Target, the ribonuclease P protein component from Alteromonadales: MGENSFSRELRLLTPTHFEFVFKNATPAVSPNLTLLARHNDSPNPRLGITVAKKRVKKAHDRNRIKRIVRESFRNHQQSLPNIDIVVVGKSGLDKLSNQELFLVLSKLWKKLAKRCEKSQ

Starting nanobody (VHH): EVQLVESGGGLVQPGGSLRLSCAASGFTISDDVMAWFRQAPGKEREFVAESFDPNRNYYGASVVGRFTMSRDDSKNTVYLQMNSLRAEDTAVYYCAAATISSSDGTSIYWGQGTLVTVSS

The predicted pose of the binder on its target:
């Protein structure tokens, strides 16, 4: 694990982590993925990803999507408040190119950060 | 009609500098995410830089510390200052934008590209 890698402390790993966010989430929505976030008590933002097999059928597409989401999160973590974020993949997400997905995520991080600042 | 028009590409020696411009028309860049990608021959398009807001930019690992992105909202234009250029920076450079409509639609726009060649 390098100094710029996506460490376990930045991940939502358990059903309890995901349930925490789902109970009182601030959303940022697009046609193919939704971000849900909730303020945490940690010194950093944290990320969970759910891309259901029924939404994105091929495993290599799910793995590609997760990789890009993690890379985008790592790049933007300095611009995010201390929130737990769940990325929820929706139907058609596999049709976005790597570049399109990266651009959509960037816009959604911006939208989410702005909404979470206002809710404080 | 949305257009992104890149300019400023050319031939430069290793260690040299170039400044790319991307003029936008048909939309206002002030609240949008603007980005630069590049495509070297035989390779996939690679993320280079993103203007998240007027004060925050993000860079690909291969260019961080050497490239600087900026924006001039009054001219509806973004820039990429490329310093300490290397042969591996040779590529067609593309400007890109993502917008999210009021109906949660997402539109991705690409410029035509400008060629940068780094060669001794």
């Amino acid at each position: 694990m390098g100094e710029n890698s996506f460490s376990r402390e930045l991940r939502l790993l358990t059903p309890t982590h995901f349930e925490f966010v789902f109970k009182n989430a601030t959303p940022a929505v697009s046609p193919n993925l939704t971000l849900l976030a909730r303020h945490n008590d940690s010194p950093n933002p944290r990320l969970g990803i759910t891309v259901a097999k029924k939404r994105v059928k091929k495993a290599h597409d799910r793995n590609r999507i997760k990789r890009i989401v993690r890379e985008s999160f790592r790049n933007h973590q300095q611009s995010l408040p201390n929130i737990d974020i769940v990325v929820v993949g929706k139907s058609g997400l596999d049709k976005l190119s790597n570049q399109e997905l990266f651009l959509v995520l960037s816009k959604l991080w911006k939208k989410l950060a702005k909404r979470c600042e206002k809710s404080q | 009609e949305v257009q992104l028009v890149e300019s400023g590409g050319g031939l430069v020696q290793p260690g040299g500098s170039l400044r790319l411009s991307c003029a936008a028309s048909g939309f206002t860049i002030s609240d949008d995410v603007m980005a630069w990608f590049r495509q070297a021959p035989g390779k996939e398009r690679e993320f280079v830089a993103e203007s998240f807001d007027p004060n925050r930019n993000y860079y690909g690992a291969s260019v961080v510390g050497r490239f600087t992105m900026s924006r001039d909202d009054s001219k509806n234009t973004v820039y990429l200052q490329m310093n300490s250029l290397r042969a591996e920076d040779t590529a067609v450079y593309y400007c890109a934008a993502a917008t999210i409509s009021s109906s949660d639609g997402t539109s991705i726009y690409w410029g035509q590209g400008t060629l940068v060649t780094v060669s001794s």

The site was mostly helical, with target H76 and S79 on one side and the stretch from Q99 to K110 on the other. Binder E50, F52 and Y58 gathered around target H76, binder D32 formed a salt bridge with target K107, and CDR3 and framework side chains covered target L103.

Numbering is sequential along each chain, not an antibody scheme, and all mutations are in the binder. The structures and binding effects, however plausible, were computed and not measured.

## Mutant 1: F52L+D104S

Relative to the starting design, F52L+D104S was predicted to bind far worse. In CDR2, F52 had rested against target H76, S79, W109 and K110, with a backbone hydrogen bond to K110, while CDR3's D104 had no stable partner. The mutant could not be placed reliably. Leucine may be too small to replace that ring, though the two mutations weren't separated.

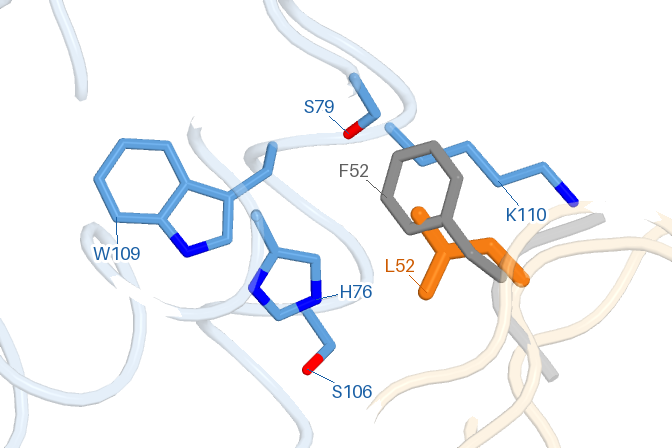
F52L with target H76, S79, S106, W109 and K110, showing the old side chain in gray, the new in orange and the target in blue. Here and below, any dashes link polar atoms that lie close in one sampled model; the discussion ignores those that don't recur across predictions.

## Mutant 2: S30D+D104N

Per the model, S30D+D104N probably left recognition of the target intact. CDR1 position 30 went from grazing target K110 to a backbone hydrogen bond with it, and N104 brushed target V29, S30 and K111. These peripheral contacts apparently added little, so the starting design remained the current lead.

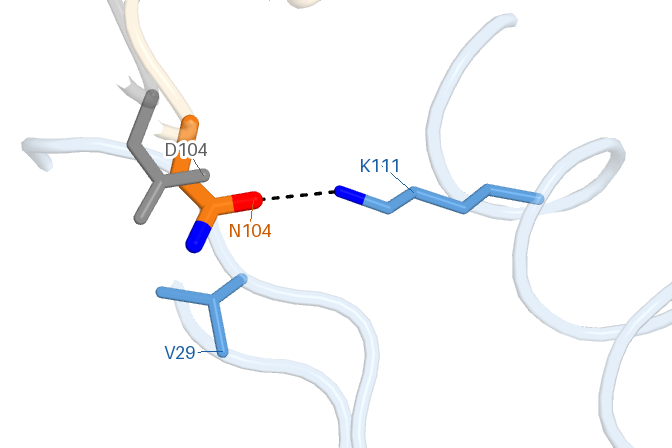
D104N with target V29 and K111.

## Mutant 3: F52Y+A96Y

F52Y+A96Y made the nanobody a far worse predicted binder, and it was dropped. No dependable pose emerged. Tyrosine added a hydroxyl to the ring that had lain beside target W109, and much more bulk at the base of CDR3, where A96 had touched target L103. Either could have crowded the interface.

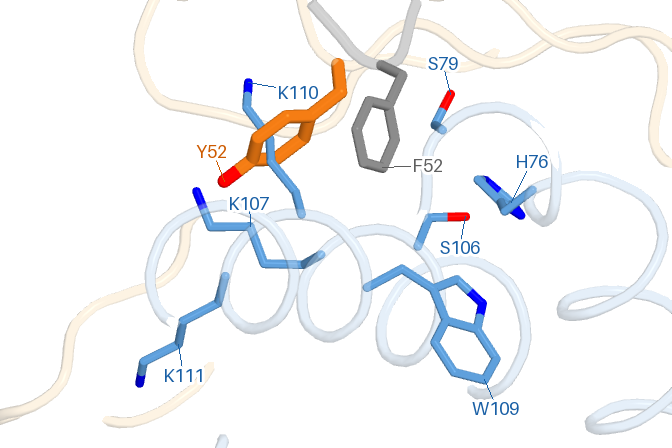
F52Y laid onto the earlier design's pose, with target H76, S79, S106, W109 and K110.

## Mutant 4: D32W+Y58Q

Compared with the current lead, D32W+Y58Q was expected to bind far worse and was discarded. Its placement was uncertain. Tryptophan could not reproduce D32's salt bridge to target K107. Glutamine lacked the ring of Y58, which had lain against target N75 and H76 while hydrogen bonding to S79. Both losses were plausible causes.

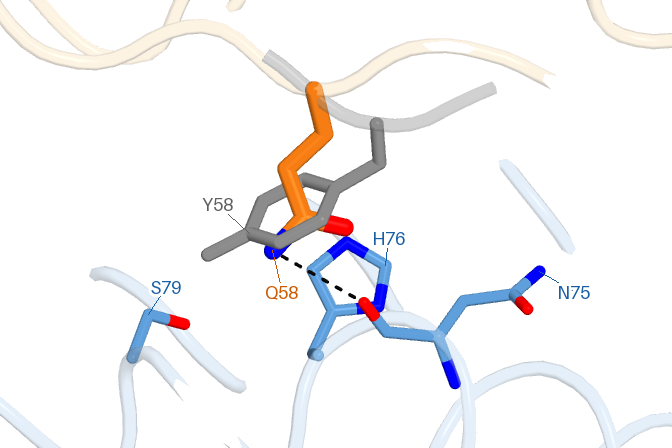
Y58Q with target N75, H76 and S79.

## Mutant 5: E50H+T106M

In the model, E50H+T106M severely impaired recognition, so the lead stood. E50 had hydrogen bonded to target H76 and S106, whereas CDR3's T106 had only skimmed target S30, P31 and V104. There was no trustworthy new pose. I suspect histidine was a poor substitute for the carboxylate, but the longer methionine can't be excluded.

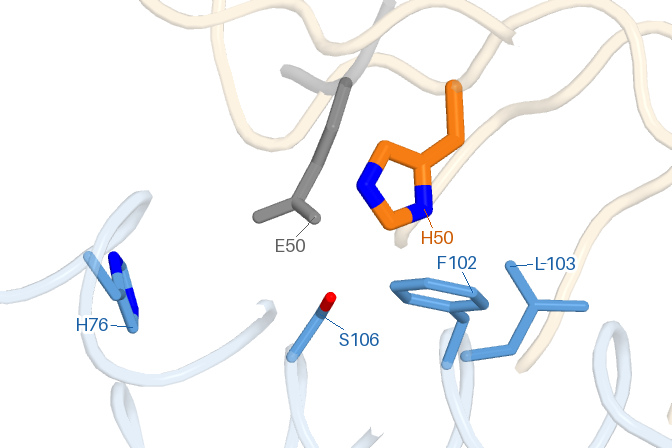
E50H with target H76, F102, L103 and S106.

## Mutant 6: S30G+F52H

With S30G+F52H, the nanobody was predicted to bind far worse, and neither mutation was kept. The complex was too uncertain to read. Binder S30 had only grazed target K110, so suspicion fell on putting a smaller, more polar ring against target H76 and W109. Glycine could also have loosened CDR1.

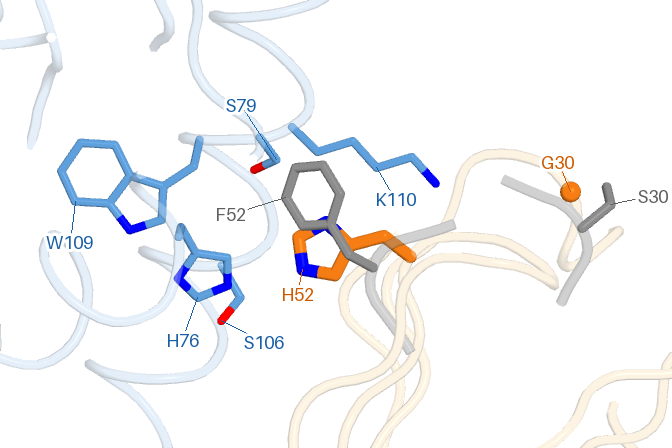
F52H and S30G with target H76, S79, S106, W109 and K110.

## Mutant 7: V33Q+F52Y

Against the current lead, V33Q+F52Y had far worse predicted binding and was rejected. It too lacked a convincing pose. CDR1's V33 had nestled against target S106, K107 and K110, where a longer glutamine might not fit. Tyrosine at 52 had now fared badly with different partners, which cast doubt on its hydroxyl without isolating it.

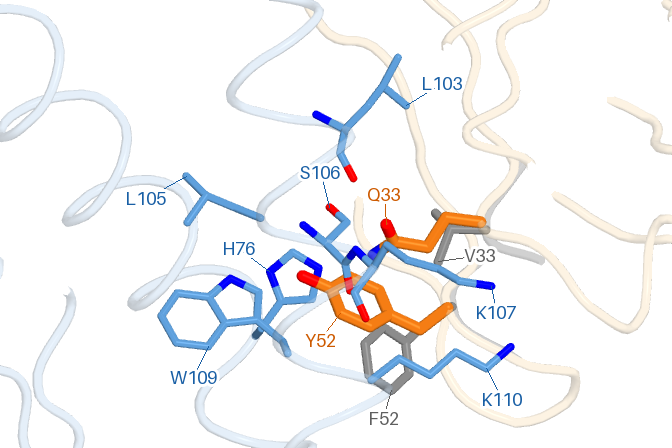
F52Y and V33Q laid onto the earlier design's pose, with target H76, S106, K107, W109 and K110.

## Mutant 8: F52V+R56Q

According to the model, F52V+R56Q greatly weakened recognition, leaving the lead unchanged. No reliable arrangement was found. A short, branched valine probably could not span the patch between target H76 and K110 as F52 had. Glutamine also replaced R56, which had leaned on target S79.

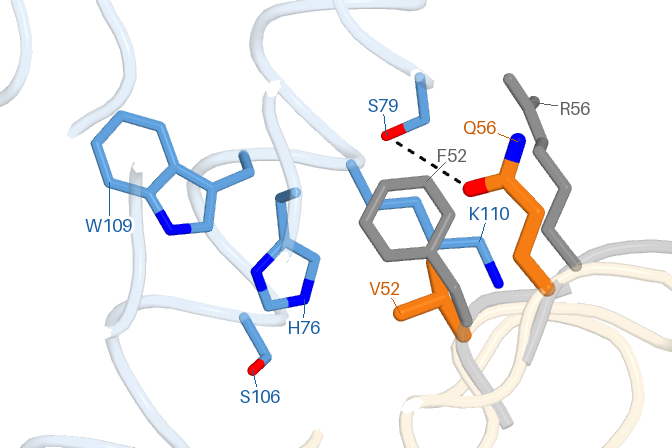
F52V and R56Q with target H76, S79, S106, W109 and K110.

## Mutant 9: F52W+D104N

F52W+D104N made the nanobody a better predicted binder and became the current lead. W52 kept phenylalanine's contacts with target H76, S79, W109 and K110 and added a hydrogen bond to target S106. N104 only brushed target V29, S30 and P31. Binder R56 and Y58 lost their packing on target S79 and N75, respectively.

Since D104N had appeared in the neutral mutant 2, tryptophan was the likelier contributor, though it was never tried alone. Indole offers a broad face and an NH donor, a combination that leucine, valine, histidine and tyrosine could not match.

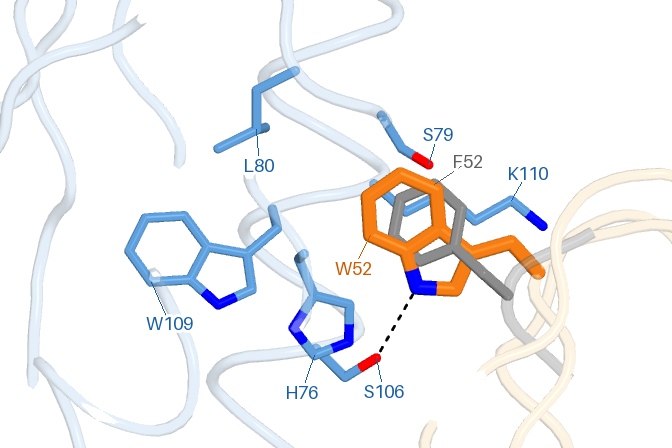
F52W with target H76, S79, L80, S106, W109 and K110.

## Mutant 10: Y59G+I100V

Relative to the new lead, Y59G+I100V probably bound about the same in the prediction, and it was not adopted. CDR2 position 59 had no stable target contact either way. In CDR3, I100 had touched target K107 and L108, while valine touched target S30 and K107. That looked like an even trade.

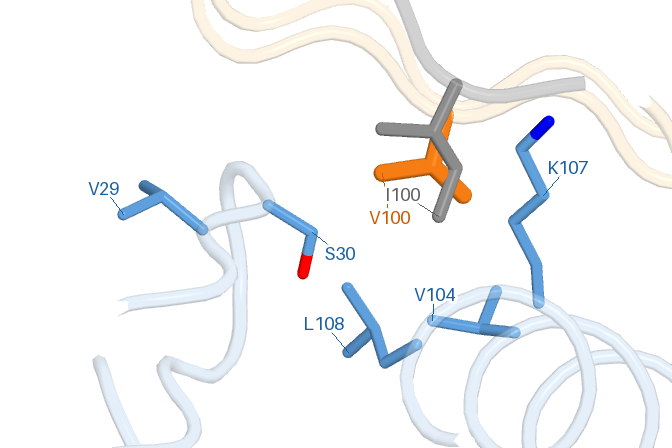
I100V with target V29, S30, V104, K107 and L108.

## Mutant 11: T106V+I108F

Per the model, T106V+I108F enhanced recognition, and both CDR3 mutations were carried forward. V106 sat against target P31, as threonine had in the lead. F108 retained isoleucine's contacts with target E100 and L103 and also reached L96 and V104. Wider coverage of this largely hydrophobic patch could explain the gain, although valine may also suit the proline better.

Elsewhere, backbone hydrogen bonds rearranged, with binder A98 gaining one to target K107. Binder A96 regained contact with target L103, and binder F47 left target F102.

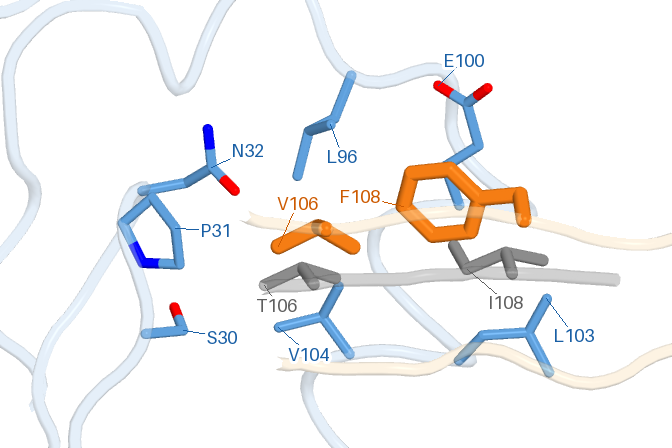
I108F and T106V with target P31, L96, E100, L103 and V104.

## Mutant 12: D32T+A98S

D32T+A98S left the nanobody binding far worse by prediction, and it was set aside. D32's salt bridge to target K107 gave way to a faint contact between T32 and target K110. S98 lost alanine's backbone hydrogen bond to K107 and merely skimmed target L103, V104 and K107. Losing both holds on that lysine was the likely cause.

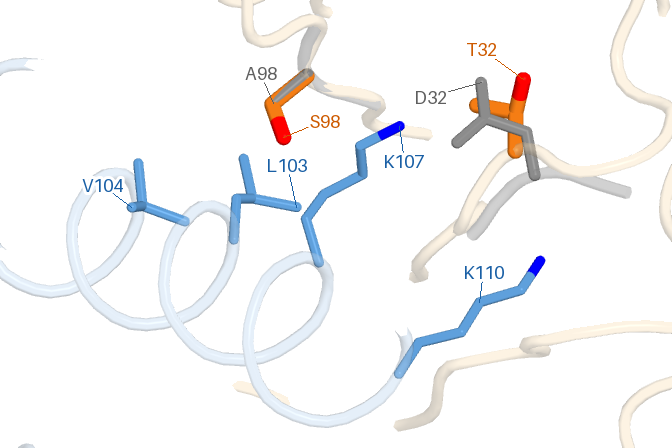
A98S and D32T with target L103, V104, K107 and K110.

## Mutant 13: V33S+P54K

Compared with the current lead, V33S+P54K was predicted to bind better and took its place. V33 had packed against target S106 and K107, but serine only grazed S106 and K110. CDR2 position 54 had no lasting contact before or after. Binder Y58 recovered target N75, while binder E50 and W110 lost packing on target H76 and L103, respectively. These contacts don't explain the improvement.

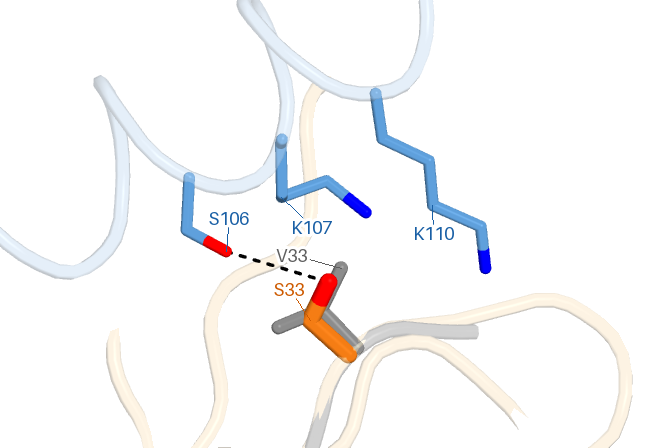
V33S with target S106, K107 and K110.

## Mutant 14: D31L+A96S

In the model, D31L+A96S sharply impaired recognition, so it was dropped. CDR1's D31 had lightly touched target K110, and leucine made no steady contact. S96 still met target L103. Elsewhere, binder W52 and A98 gained contacts, while Y58 lost packing on target S79.

Such modest shifts don't account for so large a drop. Removing an acid near the target's lysines, or placing a hydroxyl against its leucine, may have contributed.

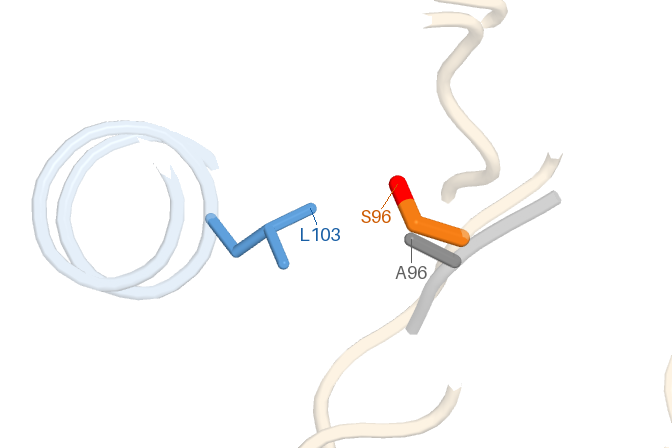
A96S with target L103.

## Mutant 15: R56L+Y58W

R56L+Y58W made the nanobody a worse predicted binder and was not kept. Position 56 only brushed target S79 with either side chain. W58 still lay against target H76 and S79, but swapped tyrosine's hydrogen bond to S79 for one to the backbone of target N75. Binder E50 gained packing, while A98 lost its backbone bond to target K107. The larger ring may have nudged the nanobody out of position.

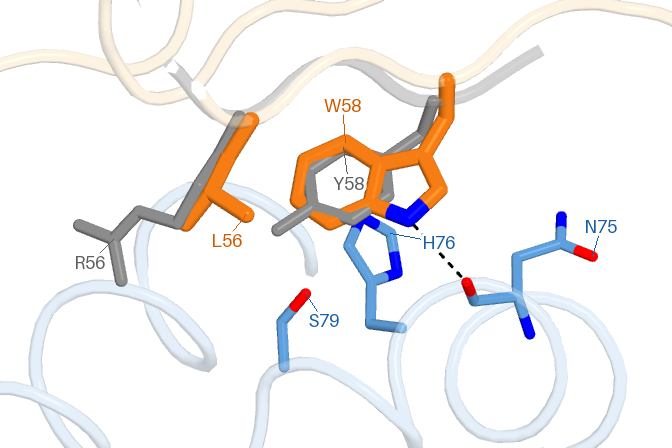
Y58W and R56L with target N75, H76 and S79.

## Mutant 16: E50T+Y58T

Against the current lead, E50T+Y58T was expected to bind worse and was rejected. T50 kept the hydrogen bond to target S106 but only packed against H76. T58 held on to target N75 and H76 and lost S79 altogether. Binder A98's bond to target K107 also vanished, despite new contacts from binder S33 and W52. The threonines were probably too short to maintain the polar network.

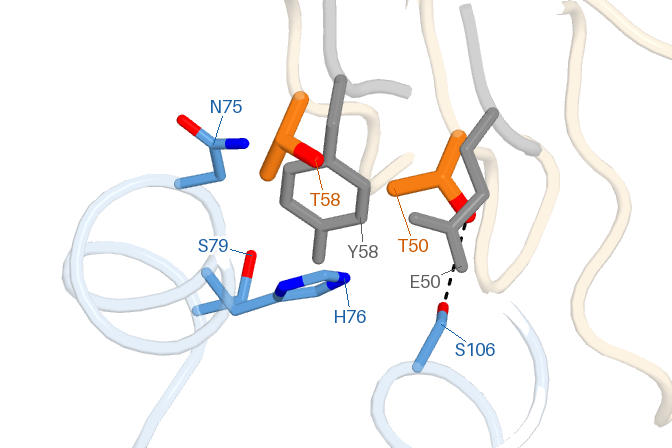
Y58T and E50T with target N75, H76, S79 and S106.

## What the predictions favored

The best design was mutant 13, carrying V33S+F52W+P54K+D104N+T106V+I108F. It had a confidently modelled interface and was predicted to bind far better than the start.

Final sequence: EVQLVESGGGLVQPGGSLRLSCAASGFTISDDSMAWFRQAPGKEREFVAESWDKNRNYYGASVVGRFTMSRDDSKNTVYLQMNSLRAEDTAVYYCAAATISSSNGVSFYWGQGTLVTVSS

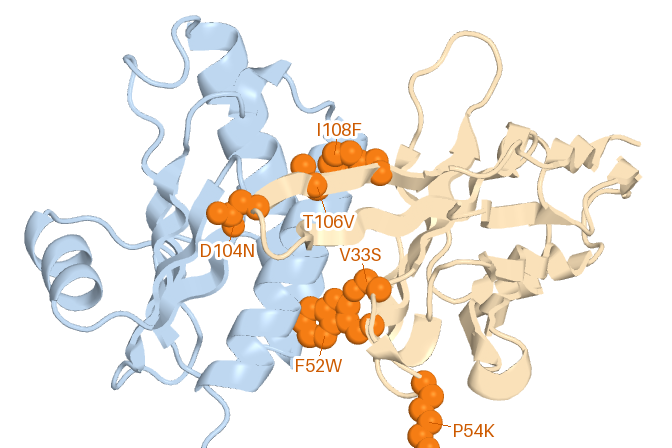
The final complex, with the target in pale blue, the binder in pale orange and the side chains that differ from the start as orange spheres.

The predictions favored tryptophan at binder 52, spanning target H76, S79, W109 and K110 and hydrogen bonding to S106. Beside it, they favored binder E50 bonding to target H76 and S106, and binder Y58 bonding to target S79. Target K107 was best served by an acid at binder 32 and the backbone of binder A98. The hydrophobic patch around target L103 suited binder F108, A96 and framework F37, with binder V106 on target P31 and binder R45 and W110 on target Q99.

Because mutations came in pairs, the warnings are inferences. The predictions argued against smaller side chains or tyrosine at binder 52, removing the acids at 31, 32 or 50, replacing Y58, lengthening 33, and putting bulky or polar groups in place of the alanines at 96 and 98.